The target is a zinc ribbon domain-containing protein from Methanomassiliicoccales.

Target sequence: MTVGYVRFFVCEKCGKRIELAWGMSYLYGWGNTELLERIDSGKYGRKAKEVRGSHQEALCHLEDHPFICRCGHIEDCKSLVMISNDLSKPEVYYSSEHMCPVCNKRMRPLKESDEIRCPGCGGEMEEDLKSMIIID

Starting minibinder: GLSPKQQIIVELIYEEFAKDVKDYPPEVKRRAFELLDKAIREILKKTKDLDEIFRKMYYAMIIILYNEYERQQ

The predicted pose of the binder on its target:
């Protein structure tokens, strides 16, 4: 991971602790062809390959981001993301989908406003006093 | 003003950017920072979610870096 941070959460009921990570993996753009070769060979699936074929100018990278399901399940996910190469018209052309291992529904990226439930007891999770540690 | 966590994210992006443009010619570096400054200001006006701020600032950063890389070629 090239740049990112970790946030810490503690269950108010049972004291269970979890860590969630936001980060950008090292990277595509100006010199790393390995990721592009993996996408073009279909390693990330047919849809990713097709989107890259249609947007060869796109910047591609791997992104760590927590995802949340309607059922309350939450986990760190690693996503392939393809974005426009145009600062005046930012756009995400592709982002990996993640299915919940508990209920098999599509998860969405966690938002700061979302409530986080303890995976052990279902209690409400609160952000720890040391809520951000930079990772590189 | 920025919240403490927003300040941490902005500093994180600027620190990474500074490393990536370290060896650019001075006028190229200045232009790159001007583009980043403008992008960061626009993102902060439109986006309140902390983690979306991080994502959007990172995207702006790599677009700027890639375009300056192409100019070097």
């Amino acid at each position: 991971m090239t740049v990112g941070y970790v946030r810490f959460f503690v269950c108010e009921k049972c004291g269970k602790r979890i860590e969630l990570a936001w980060g950008m993996s090292y990277l595509y753009g100006w010199g790393n062809t390995e990721l592009l070769e993996r996408i073009d060979s279909g390693k990330y699936g047919r849809k990713a390959k097709e989107v890259r074929g249609s947007h060869q100018e796109a910047l591609c990278h791997l992104e760590d981001h927590p995802f949340i399901c309607r059922c309350g399940h939450i986990e760190d996910c690693k996503s392939l993301v393809m974005i426009s190469n145009d600062l005046s018209k930012p756009e995400v052309y592709y982002s990996s989908e993640h299915m919940c291992p508990v209920c098999n529904k599509r998860m969405r990226p966690l938002k700061e406003s979302d409530e986080i439930r303890c995976p052990g007891c279902g209690g409400e999770m609160e952000e720890d006093l040391k809520s951000m540690i930079i990772i590189d | 003003g920025l919240s403490p966590k927003q300040q941490i994210i902005v500093e994180l992006i600027y620190e990474e950017f500074a490393k990536d443009v370290k060896d650019y010619p001075p006028e190229v570096k200045r232009r790159a920072f001007e583009l980043l400054d403008k992008a960061i200001r626009e993102i902060l006006k439109k986006t309140k979610d902390l983690d979306e701020i991080f994502r959007k600032m990172y995207y702006a950063m790599i677009i700027i870096l890639y375009n300056e890389y192409e100019r070097q070629q």

The structures and binding effects described here may be plausible, but all of them are computed and none is measured.

The first candidate, I63M, is a poorer predicted binder than the starting design. On the binder's third helix, I63 rests against the target's L59, I83 and the loop from N85 to L87. Methionine keeps most of that company and reaches P90, but leaves D86, while the binder's L35 loses the target's L87. A flexible, nonpolar chain may gain too little from its reach to replace the more rigid isoleucine.

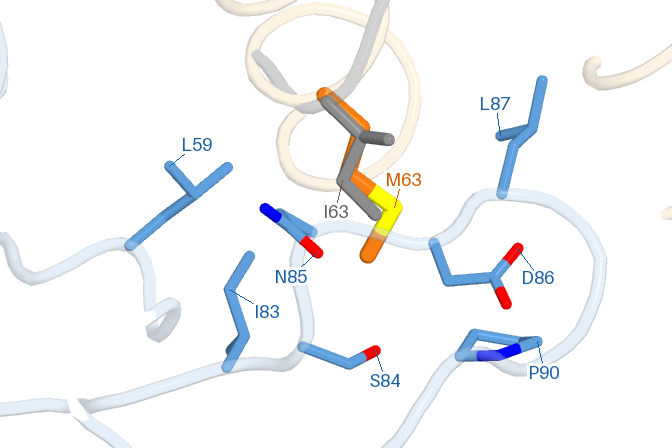
I63M near the target's L59, I83 and S84 to L87, with the old side chain in gray, the new one in orange and target residues in blue. Each close-up shows one of several predicted models, with close polar atoms joined by dashes; the discussion ignores those that don't recur across predictions.

With I8A+F54H+Y66A, computed binding goes down. A8, on the first helix, gives up the target's M132 and I134, and A66, on the third, gives up N85. The binder's F54 lay across the target's V3, G4, Y5, W22 and M24; histidine hydrogen bonds to the V3 backbone but covers only Y5 and M24. Nearby, the binder's D51 loses its polar links to the target's Y5 and R7. Any of the three substitutions could be responsible.

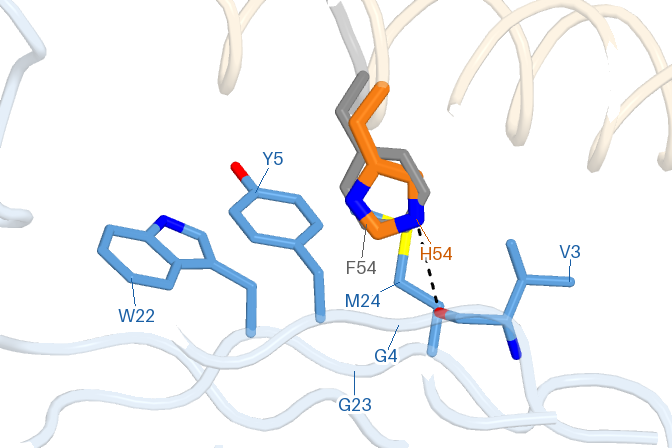
F54H beside the target's V3 to Y5 and W22 to M24.

A39W is predicted to be harmful. This alanine on the binder's second helix only grazes the target's L87, and tryptophan makes fuller contact with it. The contacts don't explain the decline, though such a large ring may be hard to accommodate.

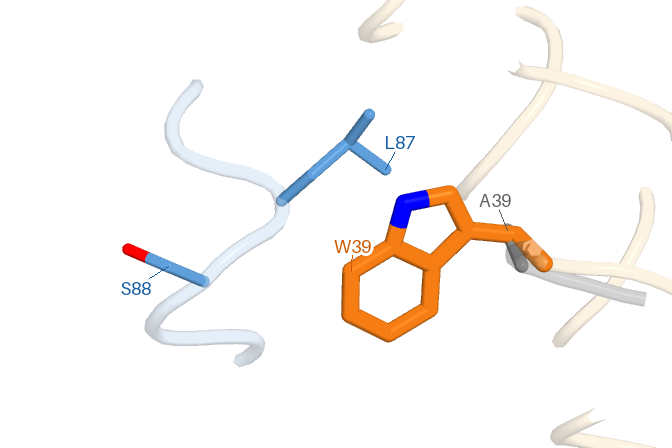
A39W with the target's L87 and S88.

D49H+F54Y+Y59R leaves predicted affinity about where it was. In the loop before the binder's third helix, H49 removes a negative charge near the target's E112, along with a hydrogen bond to its backbone. Y54 bonds to the backbone of the target's V3 and M24. R59 turns tyrosine's hydrogen bond with the target's E63 into a salt bridge and also bonds to H61. The binder's D51, however, lets go of the target's Y5 and R7. Gains and losses may cancel, and the starting design stays.

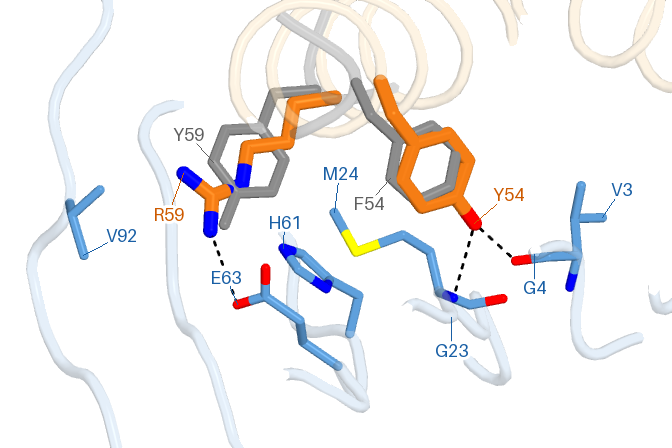
F54Y and Y59R with the target's V3, G4, G23, M24, H61 and E63.

For F54Y alone, predicted binding is weaker. The added hydroxyl again finds the target's V3 backbone, but the ring no longer nestles against that residue. The binder's Y58 also loses the target's V3 and H61, and its I62 loses L59. The hydrogen bond seems to come at the expense of a snug fit, which suggests that the other substitutions offset a cost in the previous candidate.

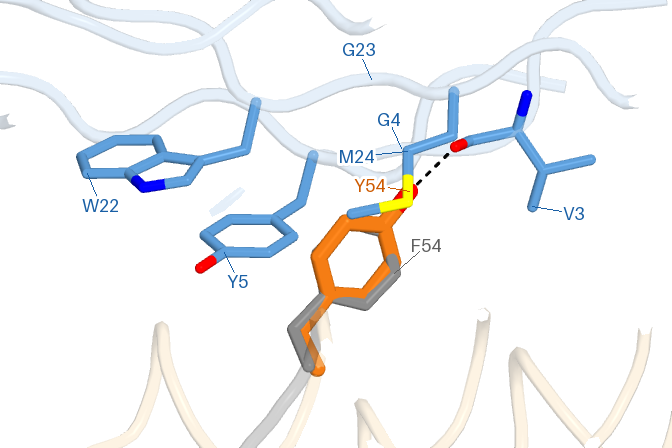
F54Y among the target's V3, G4, Y5, W22, G23 and M24.

L12N lowers computed binding. From the binder's first helix, leucine covers the target's V3, G4 and I134. Asparagine leaves all of them and touches I135 instead. A short polar amide is probably a poor match for this greasy patch.

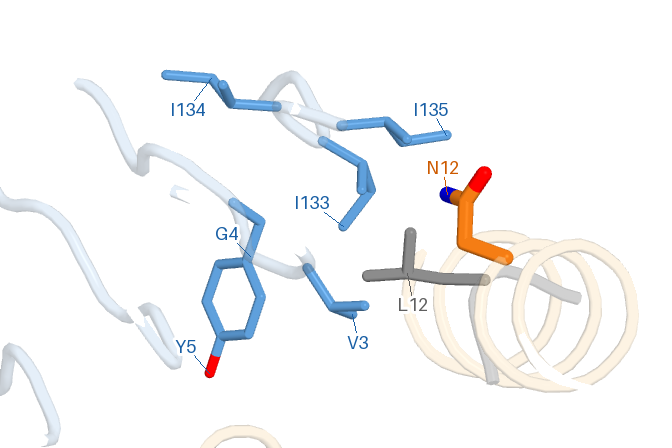
L12N near the target's V3, G4, I134 and I135.

D20Q+Y58F+Y69H is a better predicted binder. On the first helix, D20 had no steady partner, whereas the longer, uncharged glutamine reaches the target's M1. F58 keeps tyrosine's contacts with the target's V3, M24 and H61 and adds Y26, which the binder's I62 now meets too. H69 stays against the target's W30. Dropping a hydroxyl may help ring 58 settle into largely nonpolar surroundings, but the credit can't be divided. All three substitutions enter the best design so far.

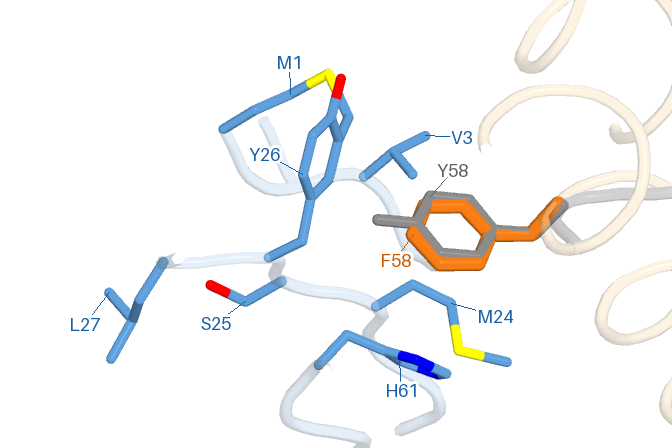
Y58F with the target's V3, M24, Y26 and H61.

Predicted affinity is lower with R55L+I62V, both on the third helix. Leucine still touches the target's M24 and E63 but cannot form arginine's salt bridge with E63. Valine, a carbon shorter than isoleucine, keeps the target's Y26 and falls away from L59 and I83. Either the missing charge or the thinner nonpolar contact could account for the drop.

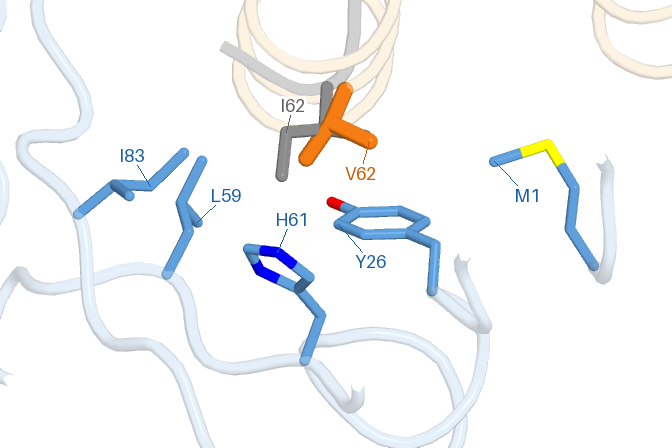
I62V with the target's Y26, L59 and I83.

L12M+I62M is predicted to be harmless, though no improvement, and is not carried forward. M12 holds the target's V3 and G4 while losing I134. M62 retains the target's Y26, L59 and I83 and adds H61. Set beside the asparagine and valine candidates, this suggests that both positions accept a different shape if the side chain is nonpolar and long enough.

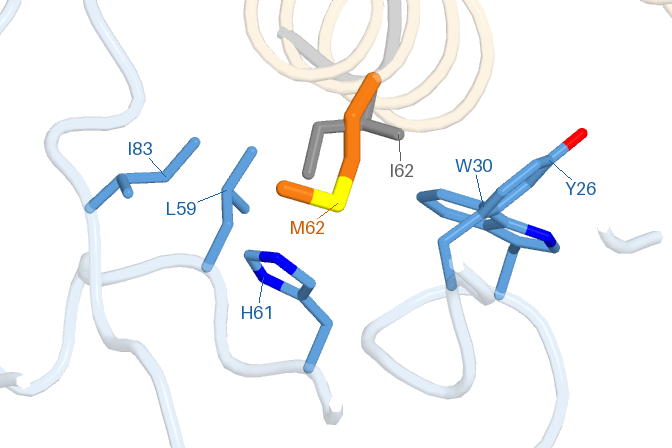
I62M among the target's Y26, L59, H61 and I83.

With I63R, computed binding goes up. Arginine gives up the target's L59 and D86, but lies along I83, N85, L87 and P90 and hydrogen bonds to S84 and to the backbone of both S84 and E91. Methionine reached P90 as well, without any such bonds. The advantage therefore probably comes from pairing a long carbon stem with a tip that can donate hydrogen bonds to the loop. R63 joins the best design so far.

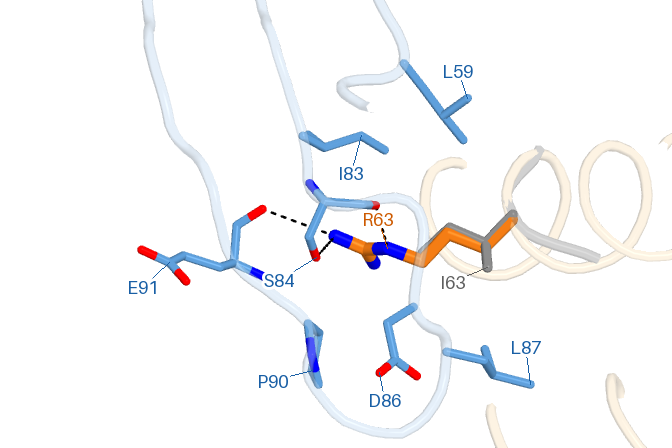
I63R with the target's I83, S84, L87, P90 and E91.

E15R makes little difference to predicted binding. The glutamate on the binder's first helix had no lasting target contact, and arginine forms a salt bridge with the target's D136. Meanwhile, the binder's Y66 and H69 both lose the target's W30. That loss may offset the new charge pair, or the pair may be worth little in competition with water. The design keeps E15.

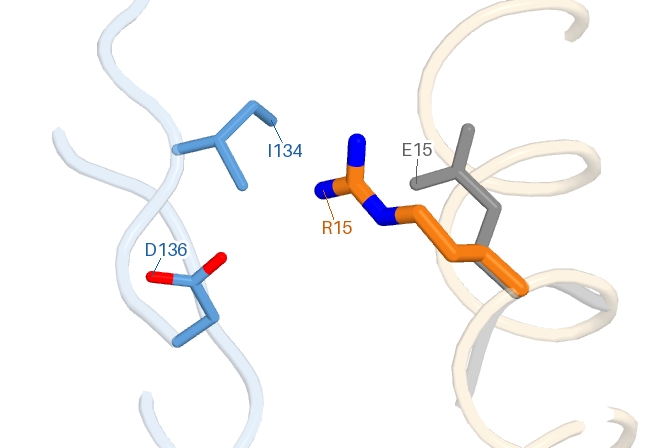
E15R beside the target's I134 and D136.

L50P+Y59R is predicted to be helpful. At the start of the third helix, where proline often fits well, P50 rests against the target's E112 in place of leucine's backbone hydrogen bond. R59 stays against the target's H61 and I83, and again adds a hydrogen bond to H61 and a salt bridge with E63. The binder's K5 also pairs with the target's E112. Better charge matching is a reasonable explanation, although neither substitution is tested alone. Both are carried forward.

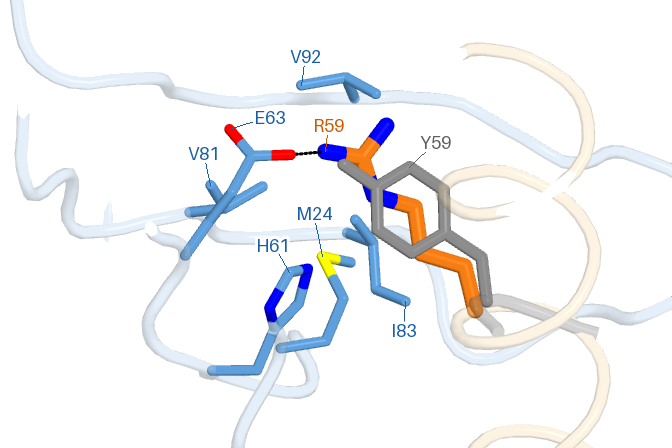
Y59R with the target's H61, E63 and I83.

F54Y+M61W gives a poorer predicted binder than the best design so far. Once more, tyrosine bonds to the target's V3 backbone, this time losing close nonpolar contact with V3 and G4. On the same helix, M61 touched the target's M1, whereas tryptophan merely brushes Y26. The binder's E16 and Q20 lose M1 as well. The result agrees with F54Y alone, but the bulky tryptophan may contribute.

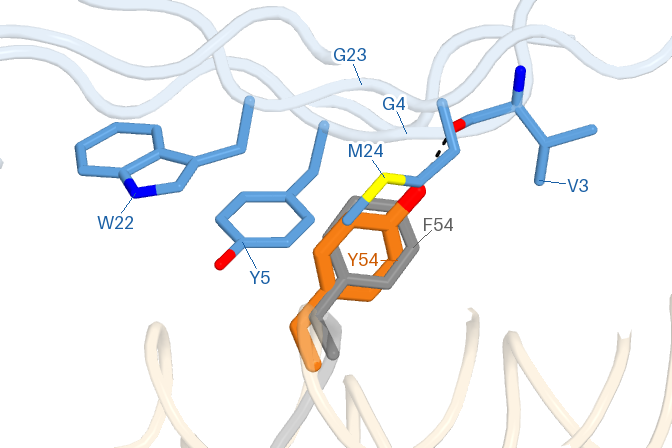
F54Y with the target's V3, G4, Y5 and W22 to M24.

Computed binding goes down sharply with E16Q+D49P+R63Q. Q16 keeps the target's M1 but loses V3, and P49 lacks aspartate's hydrogen bond to the E112 backbone. Q63 bonds to the target's backbone at S84 and D86, yet no longer reaches E91 and leaves I83, N85 and P90. The binder's D51 also loses its hydrogen bonds to the target's Y5 and W22. With changes this widespread, the shorter side chain at 63 is only one suspect.

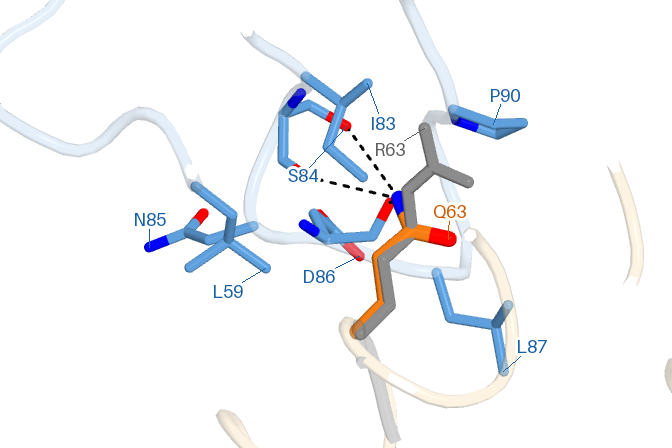
R63Q beside the target's L59, I83 to L87 and P90.

For R59L+A60K+H69R, all on the third helix, predicted affinity is much lower. Leucine at 59 abandons the target's H61, E63 and I83 and touches only M24. A60 was just within reach of the target's L87, while lysine finds no stable partner. R69 stays on the target's W30 and adds a bond to its backbone. Since tyrosine and arginine at 59 both offer E63 a polar partner, losing that seems a likely cost, though the other substitutions may matter too.

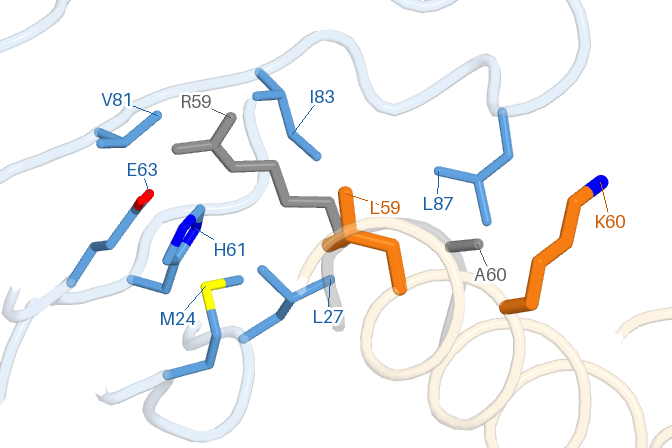
R59L and A60K with the target's M24, H61, E63, I83 and L87.

I8A+Y66A leaves computed binding essentially unchanged. A8 loses the target's I134 and hardly meets M132, while A66 keeps L59 and loses N85. These larger side chains appear dispensable here. That points toward F54H as the trouble when all three came together, although the surrounding design has changed since then. With no predicted gain, I8 and Y66 remain.

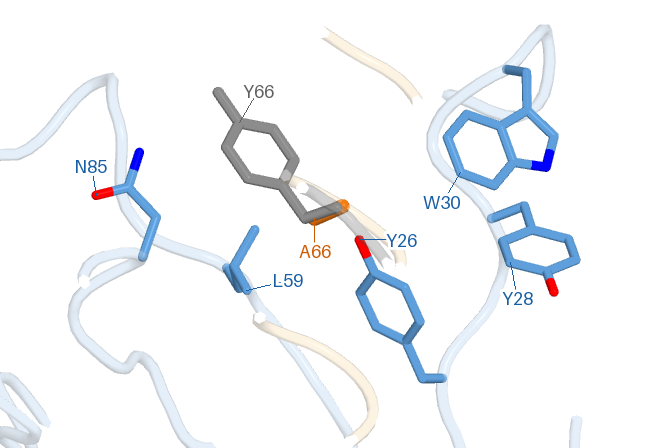
Y66A near the target's L59 and N85.

Predicted binding is far weaker with I9V+F54M+F58D. The candidate has no reliably modelled placement on the target, so its new contacts are unknown. Before the substitutions, the binder's I9 touched the target's Y5 and M132, while F54 and F58 together covered much of the strands from M1 to Y5 and W22 to Y26. Removing both rings and putting a charge on that largely nonpolar surface plausibly undoes the heart of the interface.

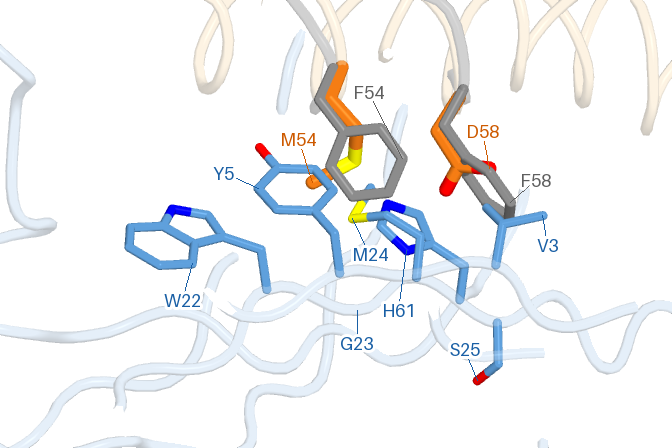
F58D and F54M, laid onto the earlier design's pose, with the target's V3, Y5, W22 to S25 and H61.

I9W+Q20I+R63N is a much poorer predicted binder. W9 hydrogen bonds to the target's Y5 but loses M132, and I20 trades M1 for Y26 and W30. N63 keeps a bond to the target's S84 backbone but no longer engages I83, P90 or E91. As with glutamine, a short amide may be unable to span the loop as arginine does, though the first-helix substitutions could share the blame.

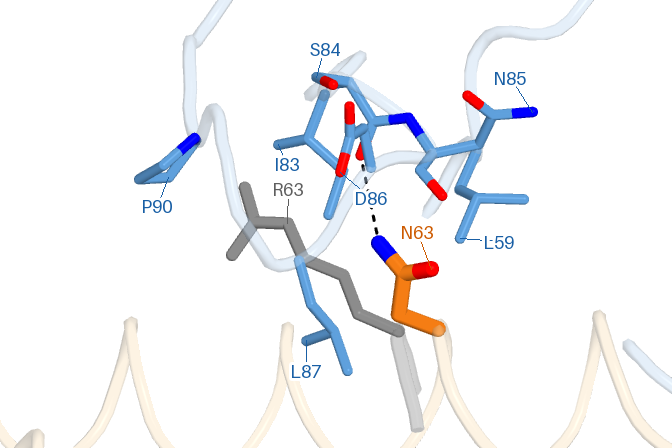
R63N with the target's L59, I83, S84, N85, L87 and P90.

The best design overall carries D20Q+L50P+Y58F+Y59R+I63R+Y69H. Its predicted binding is far stronger than that of the start, and its interface is modelled with confidence.

Final sequence: GLSPKQQIIVELIYEEFAKQVKDYPPEVKRRAFELLDKAIREILKKTKDPDEIFRKMFRAMIRILYNEHERQQ

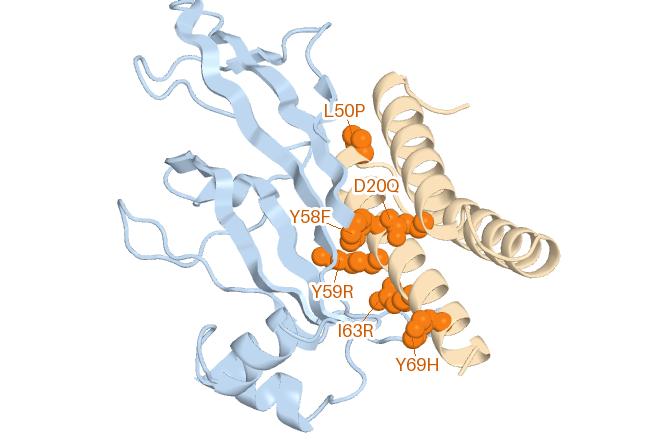
The whole final complex, with the target in pale blue, the binder in pale orange and side chains that differ from the start as orange spheres.

For this target, the predictions favor a nonpolar center supplied mainly by the binder's third helix. Phenylalanines at 54 and 58 cover the strands bearing the target's V3, Y5, M24 and Y26. Beside them, leucine or methionine suits binder position 12, against the target's V3, and isoleucine or methionine suits 62, against Y26, L59 and I83.

Around that center, they favor polar side chains with well-placed partners. The binder's D51 meets the target's Y5, R7 and W22, and its R55 and R59 both pair with the target's E63. The clearest single gain is arginine at binder position 63, which runs along the target's loop and bonds to S84 and E91. P50, Q20 and H69 belong to the favored design, though their individual worth is unknown, and positions 8 and 66 appear to tolerate alanine.

The predictions argue against a polar group on ring 54, asparagine at 12, tryptophan at 39 and methionine at 63. Less certainly, because these came in combinations, they discourage a charge at 58, leucine in place of R55 or R59, valine at 62 and short amides at 63. An extra hydrogen bond or salt bridge is no assurance of stronger predicted binding, especially when nonpolar contact is lost along the way.